Q: The target is an antibiotic biosynthesis monooxygenase from Gammaproteobacteria, possibly one domain of it: MIIVHGIIPIKAAQRDKALDLARVMSEATQTEDGCISYEFYVGLRDPNTLILLQEWENMEALAGHLRTDHMRVFLDELPNVLAGQVMTRRYAVQAEPEPAKETGSPPPIIH

The starting nanobody, numbered sequentially along its chain, is: EVQLVESGGGLVQAGGSLRLSCVASGIASISYMMAWYRQPPGNERDWVATIFVRGAVYADSVKGRFTVSRDNAKNTLYLQMNSLEPEDTATYYCWDTLLDIWGQGTLVTVSS

The predicted pose of the binder on its target:
């Protein structure tokens, strides 16, 4: 599973446009193969900072997302509403092959 | 595996020009959103420029002197640096902003 975390500062004067772009992008992205979740959030301390949290099944799904027409349209409009640099972090999360090995009562030996 | 490799760094005199390249491999095309950063000796990485589908945004310190461009057929991002100053001395990195993948960097030294 791939997690991508984005921090997107937006211009106060363009906030409504930025939220509209984010909504359209989210709706289109959630229909993509291998998209587990794709959501924008607004910062509590700074409501002009968008947080984007993405979960993808694998790198192939993420790479496919980057080539979509809705990504191209989003990134064509994004510069008009940005107040600063977009920051991103990508995490590869690997579930254990047998996550059920703790479904039994955890014995003291694990301590 | 996706990799970014910068090249074109070197020693140049103040007022000179240099063109950096960043070649992507292991991916069909470079991302629609790519960036250049630089790390001056003993300092943090500073943002230089970001290129989008049809435009670019620049840090104030490089506006009018630096130009970012791309060649999608060659999977290559460019940074054209003109009117170089000693303060531009840094290791320059390309960043695939969408994949969060960094190149290894290329050193630019501007002498007075």
């Amino acid at each position: 599973m791939i997690i991508v975390h984005g921090i997107i500062p937006i211009k106060a004067a363009q906030r409504d446009k930025a939220l509209d772009l984010a909504r359209v992008m989210s709706e289109a992205t959630q229909t993509e193969d291998g998209c587990i979740s794709y959501e924008f959030y607004v910062g509590l301390r700074d409501p002009n900072t968008l947080i984007l949290l993405q979960e993808w099944e694998n790198m192939e799904a993420l790479a496919g997302h980057l080539r979509t027409d809705h990504m191209r349209v989003f990134l064509d409009e994004l510069p008009n509403v940005l107040a600063g640099q977009v920051m991103t972090r990508r995490y590869a999360v690997q579930a254990e092959p047998e996550p059920a090995k703790e479904t039994g009562s955890p014995p003291p030996i694990i301590h | 595996e996706v990799q970014l490799v910068e090249s074109g760094g070197g020693l140049v005199q103040a007022g000179g020009s240099l063109r950096l390249s960043c070649v992507a491999s292991g991916i069909a095309s470079i991302s629609y959103m790519m960036a250049w950063y630089r790390q001056p000796p003993g300092n943090e990485r500073d943002w230089v420029a970001t290129i989008f589908v049809r435009g670019a945004v620049y840090a104030d310190s490089v506006k009018g002197r630096f130009t970012v461009s791309r060649d999608n057929a060659k999977n290559t991002l460019y940074l054209q640096m003109n009117s170089l100053e000693p303060e531009d001395t840094a290791t320059y990195y390309c960043w695939d902003t969408l994949l969060d993948i960094w190149g290894q960097g290329t050193l630019v030294t501007v002498s007075s």

A: All structures and outcomes here are computed predictions, with no experimental check behind them.

Q: What happens with S29I in the binder's CDR1, M33L nearby and T50G in CDR2?

A: Predicted affinity falls sharply. Originally, M33 rests against the target's L75 and V86, S29 grazes its R67, and T50 has no lasting contact. The variant cannot be placed reliably on the target, and no single mutation can be blamed. The starting sequence remains the working design.

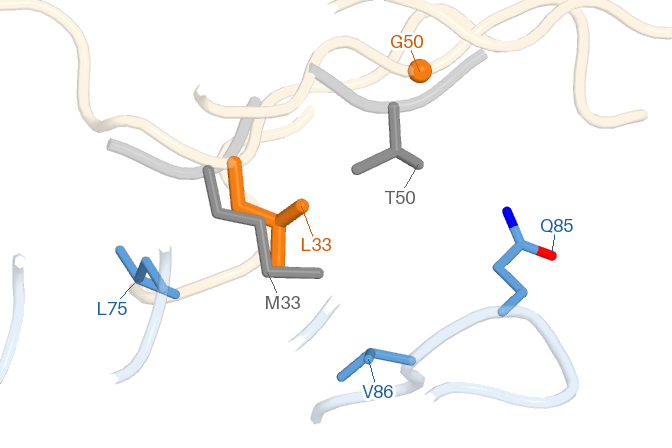
Binder mutations M33L and T50G near target L75, Q85 and V86, with old side chains gray, new ones orange and target residues blue. These views use one predicted model apiece and draw its polar contacts as dashes; a bond that most other predictions lack is treated as absent in the text.

Q: And M33E with F52D in CDR2 and W95G in CDR3?

A: This ranks far worse, with no dependable binding geometry. Besides M33's contacts, F52 normally covers the target's P79 and L82, and W95 lies against its M87 and T88. Putting two charges against a greasy surface while removing a large ring is plausibly costly, though the effects cannot be separated.

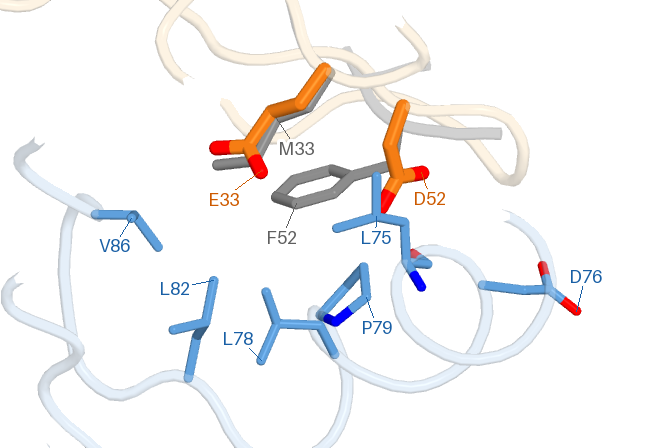
F52D and M33E, overlaid on the earlier pose, with target L75, D76, L78, P79, L82 and V86.

Q: How does L98F in CDR3 fare?

A: It brings a large predicted loss. Phenylalanine keeps leucine's contacts with the target's helical L66 and L75 and adds M71. Elsewhere, the binder's R54 gains packing against target D76, while its W95 loses target M87. The rigid ring may sit awkwardly, but the contacts alone do not explain so large a drop.

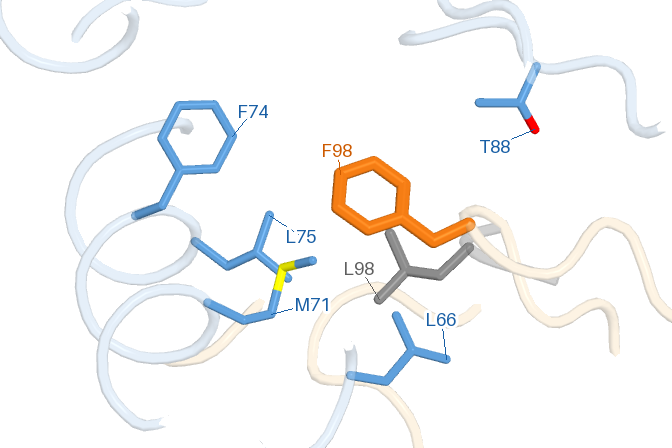
L98F among target L66, M71, F74, L75 and T88.

Q: What about M33Y alone?

A: Predicted affinity is much lower, and the binder's placement becomes uncertain. Methionine is slender and flexible, which probably suits the space by the target's L75 and V86 better than a stiff ring tipped with a hydroxyl.

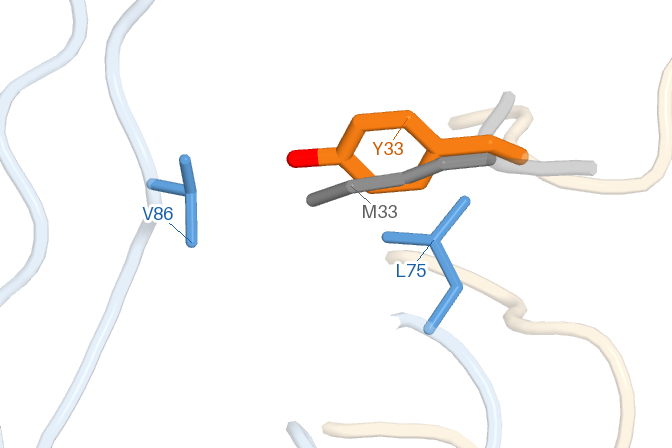
M33Y beside target L75 and V86.

Q: What does R54Y do in CDR2?

A: Predicted affinity is about unchanged. Arginine forms a salt bridge with the target's D76, whereas tyrosine simply leans against that residue. In this design the two interactions seem comparable, and the working design keeps R54.

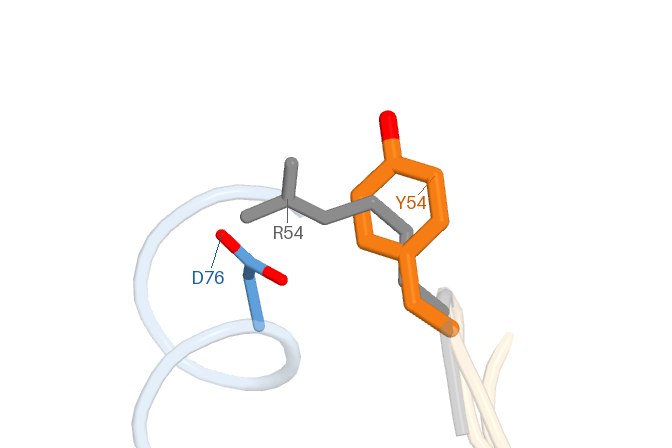
R54Y beside target D76.

Q: And T97W in CDR3?

A: Predicted affinity rises, and this becomes the working design. Threonine made a backbone hydrogen bond to the target's T88. Tryptophan instead reaches the hydrophobic L66, M71 and L75, and its backbone bonds to target R90.

The pose also shifts. The binder's W47, F52 and V57 pick up the target's G84, L75 and L82 respectively, while binder M33 loses target V86 and binder V53 loses target R72 and L75. The gain could come from the ring, the repositioning or both.

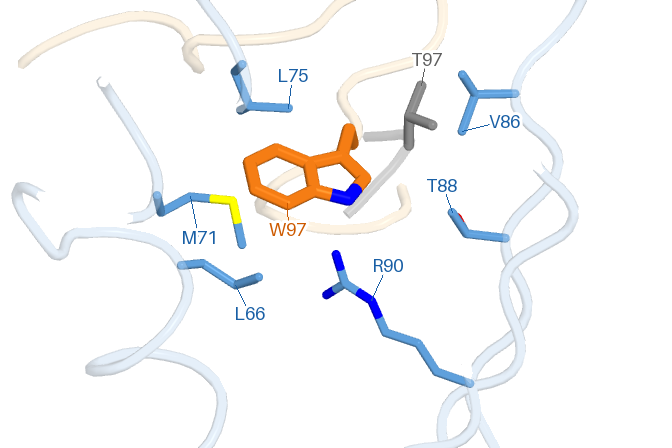
T97W with target L66, M71, L75, V86, T88 and R90.

Q: On that background, what does F52W do?

A: Predicted affinity decreases steeply. The binder's F52 now nestles among the target's L75, L78, P79 and L82, and with tryptophan there is no trustworthy arrangement of the complex. This hydrophobic patch may accommodate a single ring more readily than a fused pair.

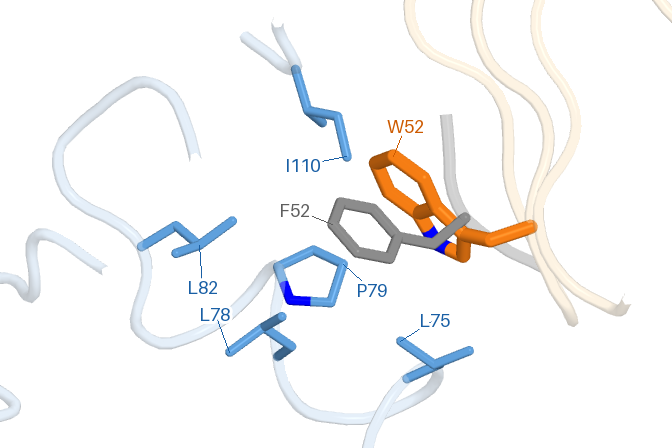
F52W with target L75, L78, P79, L82 and I110.

Q: How about L98M?

A: It ranks about the same, so leucine stays. In the shifted pose, L98 touches the target's L66 and R67 and makes a backbone hydrogen bond to its R90. Methionine keeps L66 and the bond but gives up R67. A flexible hydrophobic chain of similar size seems an adequate substitute.

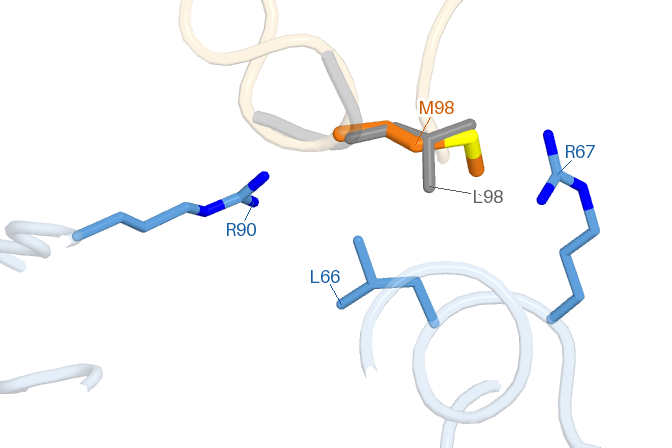
L98M with target L66, R67 and R90.

Q: And next door in CDR3, L99I?

A: That gives a predicted gain and is carried forward. Neither leucine nor isoleucine touches the target consistently in this pose, so the effect looks indirect. The binder's Y32 gains a hydrogen bond to the backbone of target R67 and settles against R67 and M71, while binder W47 and F52 lose target G84 and L78 respectively. Isoleucine branches close to the backbone and may alter how the loop sits.

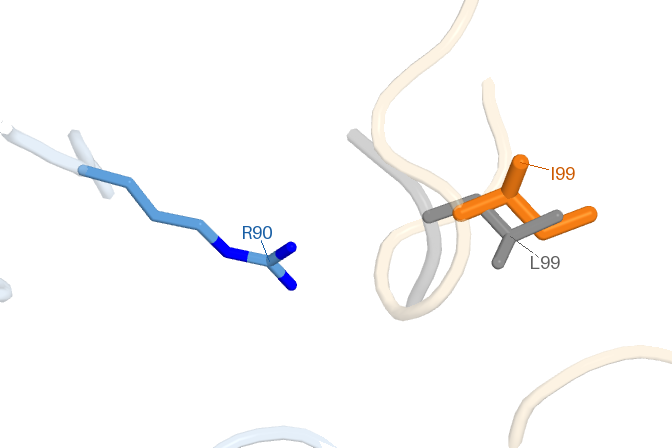
L99I near target R90.

Q: What comes of combining S29P, W97G and D100R?

A: Predicted affinity increases, and all three enter the working design. In CDR3, D100 only brushed the target's R90. Arginine hydrogen-bonds to both the backbone and side chain of target T88 and lies along R89 and R90 on that strand, despite the like charge close to R90.

Proline loses S29's hydrogen bonds to target R67. Glycine gives up W97's hydrophobic contacts and backbone bond, merely skimming target T88. Meanwhile, binder L98 regains target L75, and binder Y32 loses its hold on target R67 and M71. The new arginine contacts are a plausible contributor, but no mutation is isolated. Tryptophan at 97 is evidently dispensable in this combination.

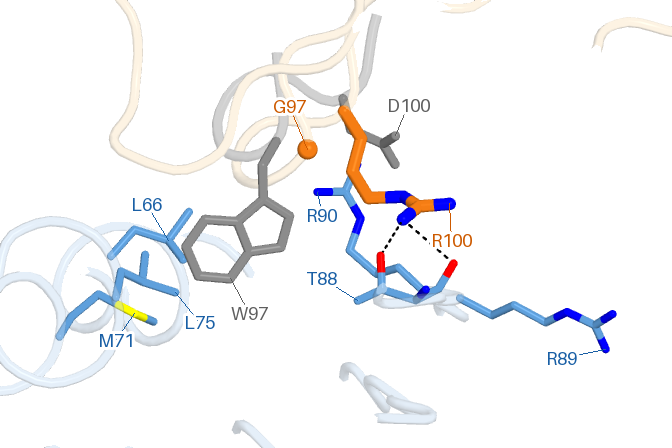
W97G and D100R with target L66, M71, L75, T88, R89 and R90.

Q: What about Y32H, R54N and L98Y together?

A: The variant ranks much worse, and its docking is unreliable. In the working design, Y32 lies against the target's R72 and L75, R54 pairs with its D76, and L98 meets its L66 and L75. The mutations shrink one ring, remove a charge and add a ring where leucine sat. The last echoes L98F, but any of them could contribute.

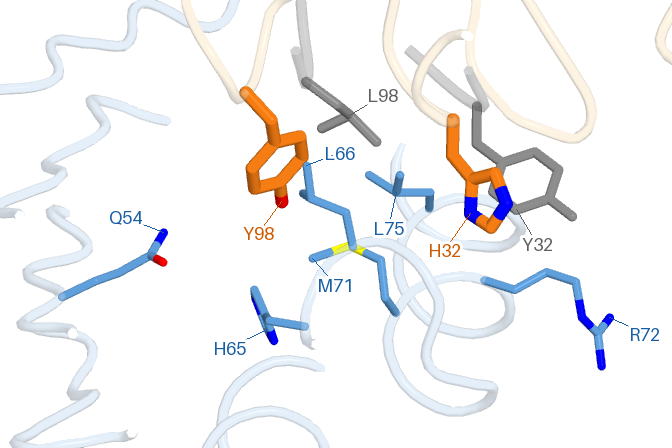
L98Y and Y32H with target Q54, H65, L66, M71, R72 and L75.

Q: How does R54Y fare on the current working design?

A: Here predicted affinity drops a long way. As before, the salt bridge to the target's D76 gives way to simple packing, yet the earlier result was neutral. The contacts do not explain the difference. Perhaps the present pose relies more on that charge pair, so a mutation tolerated in one background need not be tolerated in another.

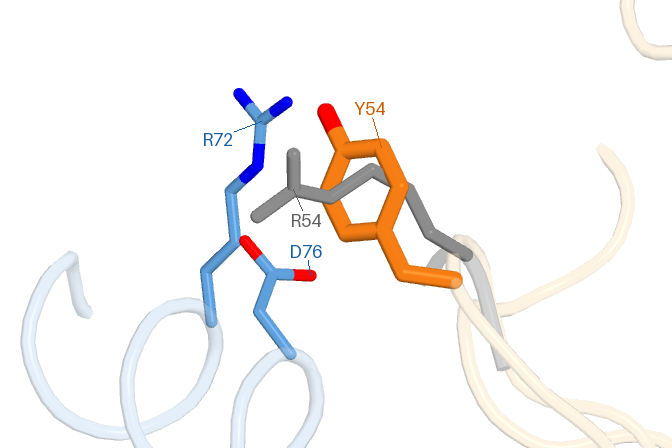
R54Y with target R72 and D76.

Q: And Y32R in CDR1?

A: Predicted affinity holds roughly level, and tyrosine is retained. Arginine keeps contact with the target's R72 and trades L75 for a salt bridge to D76. The binder's R54 gains packing against D76, but its V53 loses target L75 and D76. The added charge pair may just offset the lost packing.

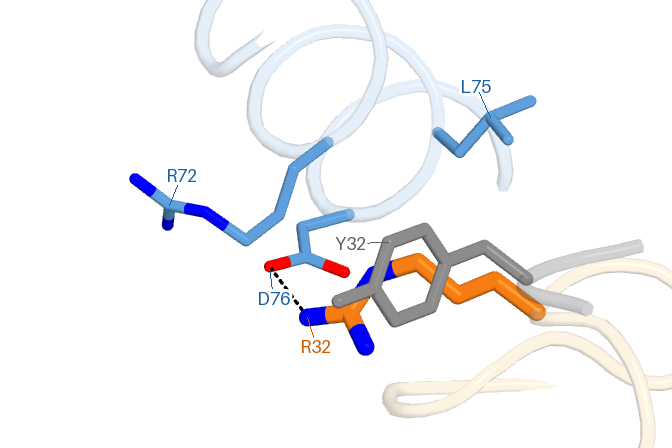
Y32R with target R72, L75 and D76.

Q: What happens with F52W, G55Y and A56K, all in CDR2?

A: There is a heavy predicted loss, with no convincing placement on the target. F52 had covered the target's L75, P79 and L82, while G55 and A56 only just reached P79. All three replacements add bulk. F52W alone was damaging earlier, so this says little about the other two.

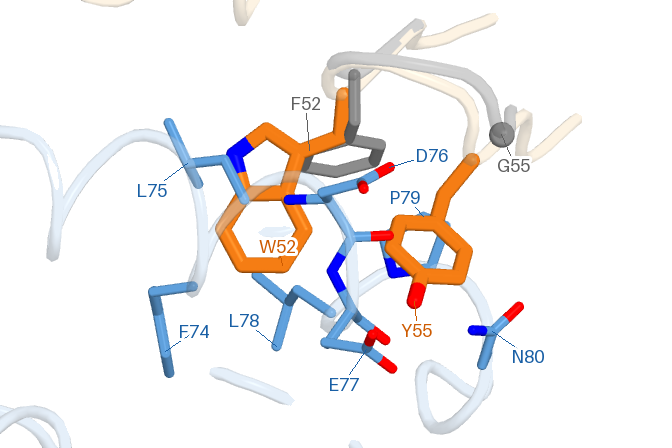
F52W and G55Y, overlaid on the earlier pose, with target residues F74 through N80.

Q: What does G55A do by itself?

A: The ranking is essentially unchanged, and glycine stays. Alanine's methyl group turns a glancing touch on the target's P79 into packing. There appears to be room for it, but the extra contact brings no clear predicted benefit.

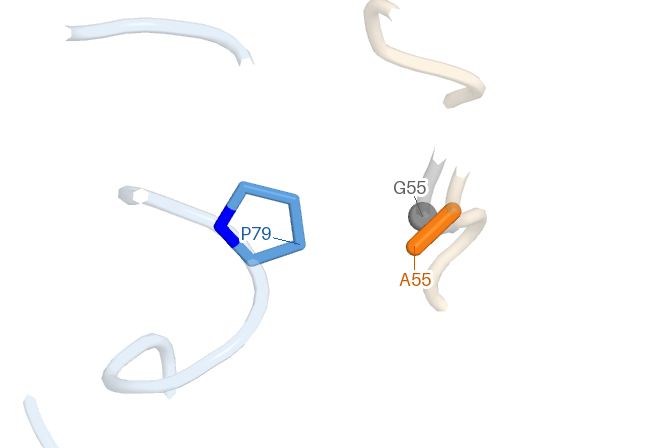
G55A beside target P79.

Q: How about F52I, R54W and L98I?

A: Predicted affinity is far lower, and the complex has no well-defined arrangement. The binder loses the ring that covered the target's L75, P79 and L82 and the charge that paired with D76, and the side chain facing target L66 and L75 changes shape. Hydrophobic character alone seems insufficient, though the individual costs are unknown.

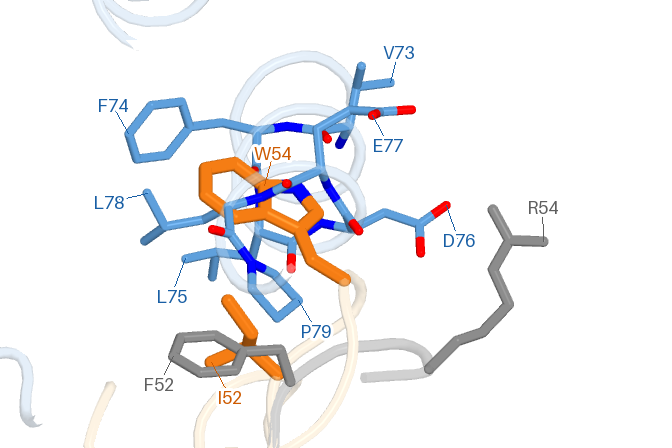
R54W and F52I, overlaid on the earlier pose, with target residues V73 through P79.

Q: And F52I with R54K and G55Q?

A: This ranks far worse, again without a reliable placement. Lysine keeps the positive charge that could pair with the target's D76, but it is shorter than arginine and offers fewer hydrogen bonds. Isoleucine removes the ring beside target L75, P79 and L82, and glutamine adds bulk near P79. Keeping the charge does not preserve predicted affinity in this combination, but which mutation matters most is unresolved.

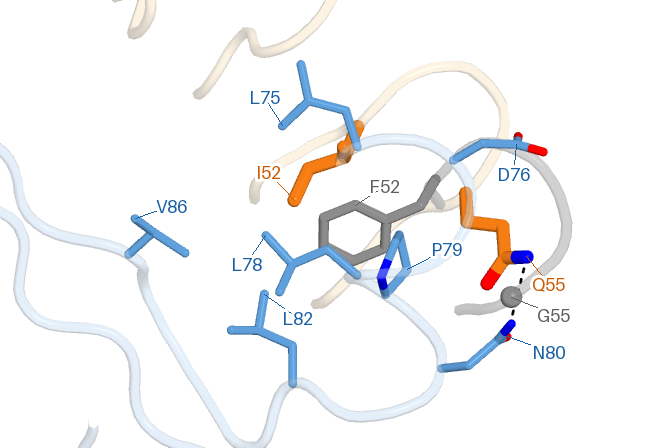
F52I and G55Q with target L75, D76, L78, P79, N80, L82 and V86.

Q: Which design is best overall?

A: The one carrying S29P, T97G, L99I and D100R relative to the start. It ranks far better than the starting nanobody, and its interface is predicted with confidence.

Its sequence is: EVQLVESGGGLVQAGGSLRLSCVASGIAPISYMMAWYRQPPGNERDWVATIFVRGAVYADSVKGRFTVSRDNAKNTLYLQMNSLEPEDTATYYCWDGLIRIWGQGTLVTVSS

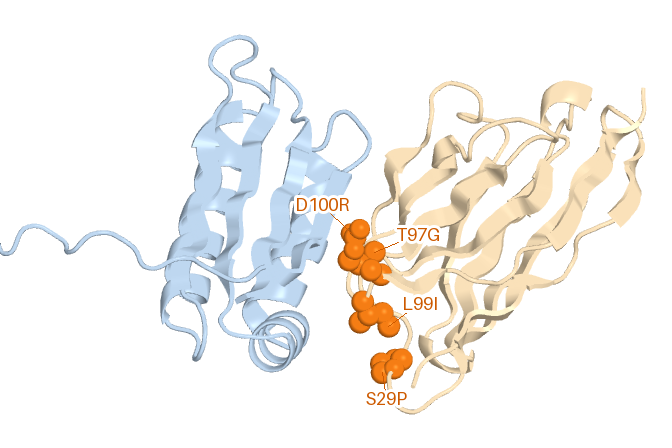
The final complex, with the target pale blue, the binder pale orange and side chains that differ from the start as orange spheres.

Q: What does this target want from a binder?

A: The predictions favor well-fitted hydrophobic side chains around the target's L75, with polar contacts alongside. Binder F52 covers target L75, P79 and L82, supported by V53 on target L75 and V57 on target L82. Binder L98 spans target L66 and L75, and binder M33 meets target V86. From the framework, W47 rests on target G84 and Q85, and Y37 hydrogen-bonds to Q85.

Arginine is favored at binder position 54, pairing with target D76. The best design also has arginine at 100, bonding to target T88, although its benefit is never isolated. Binder position 32, facing target R72, accepts tyrosine or arginine, and 55 accepts glycine or alanine. Isoleucine is favored at 99, apparently through the loop's shape.

The predictions argue against tyrosine at binder position 33, tryptophan at 52, phenylalanine at 98, and giving up the D76 salt bridge in the best design. Added bulk or an extra contact does not reliably raise predicted affinity, and each mutation needs judging in the design that will carry it.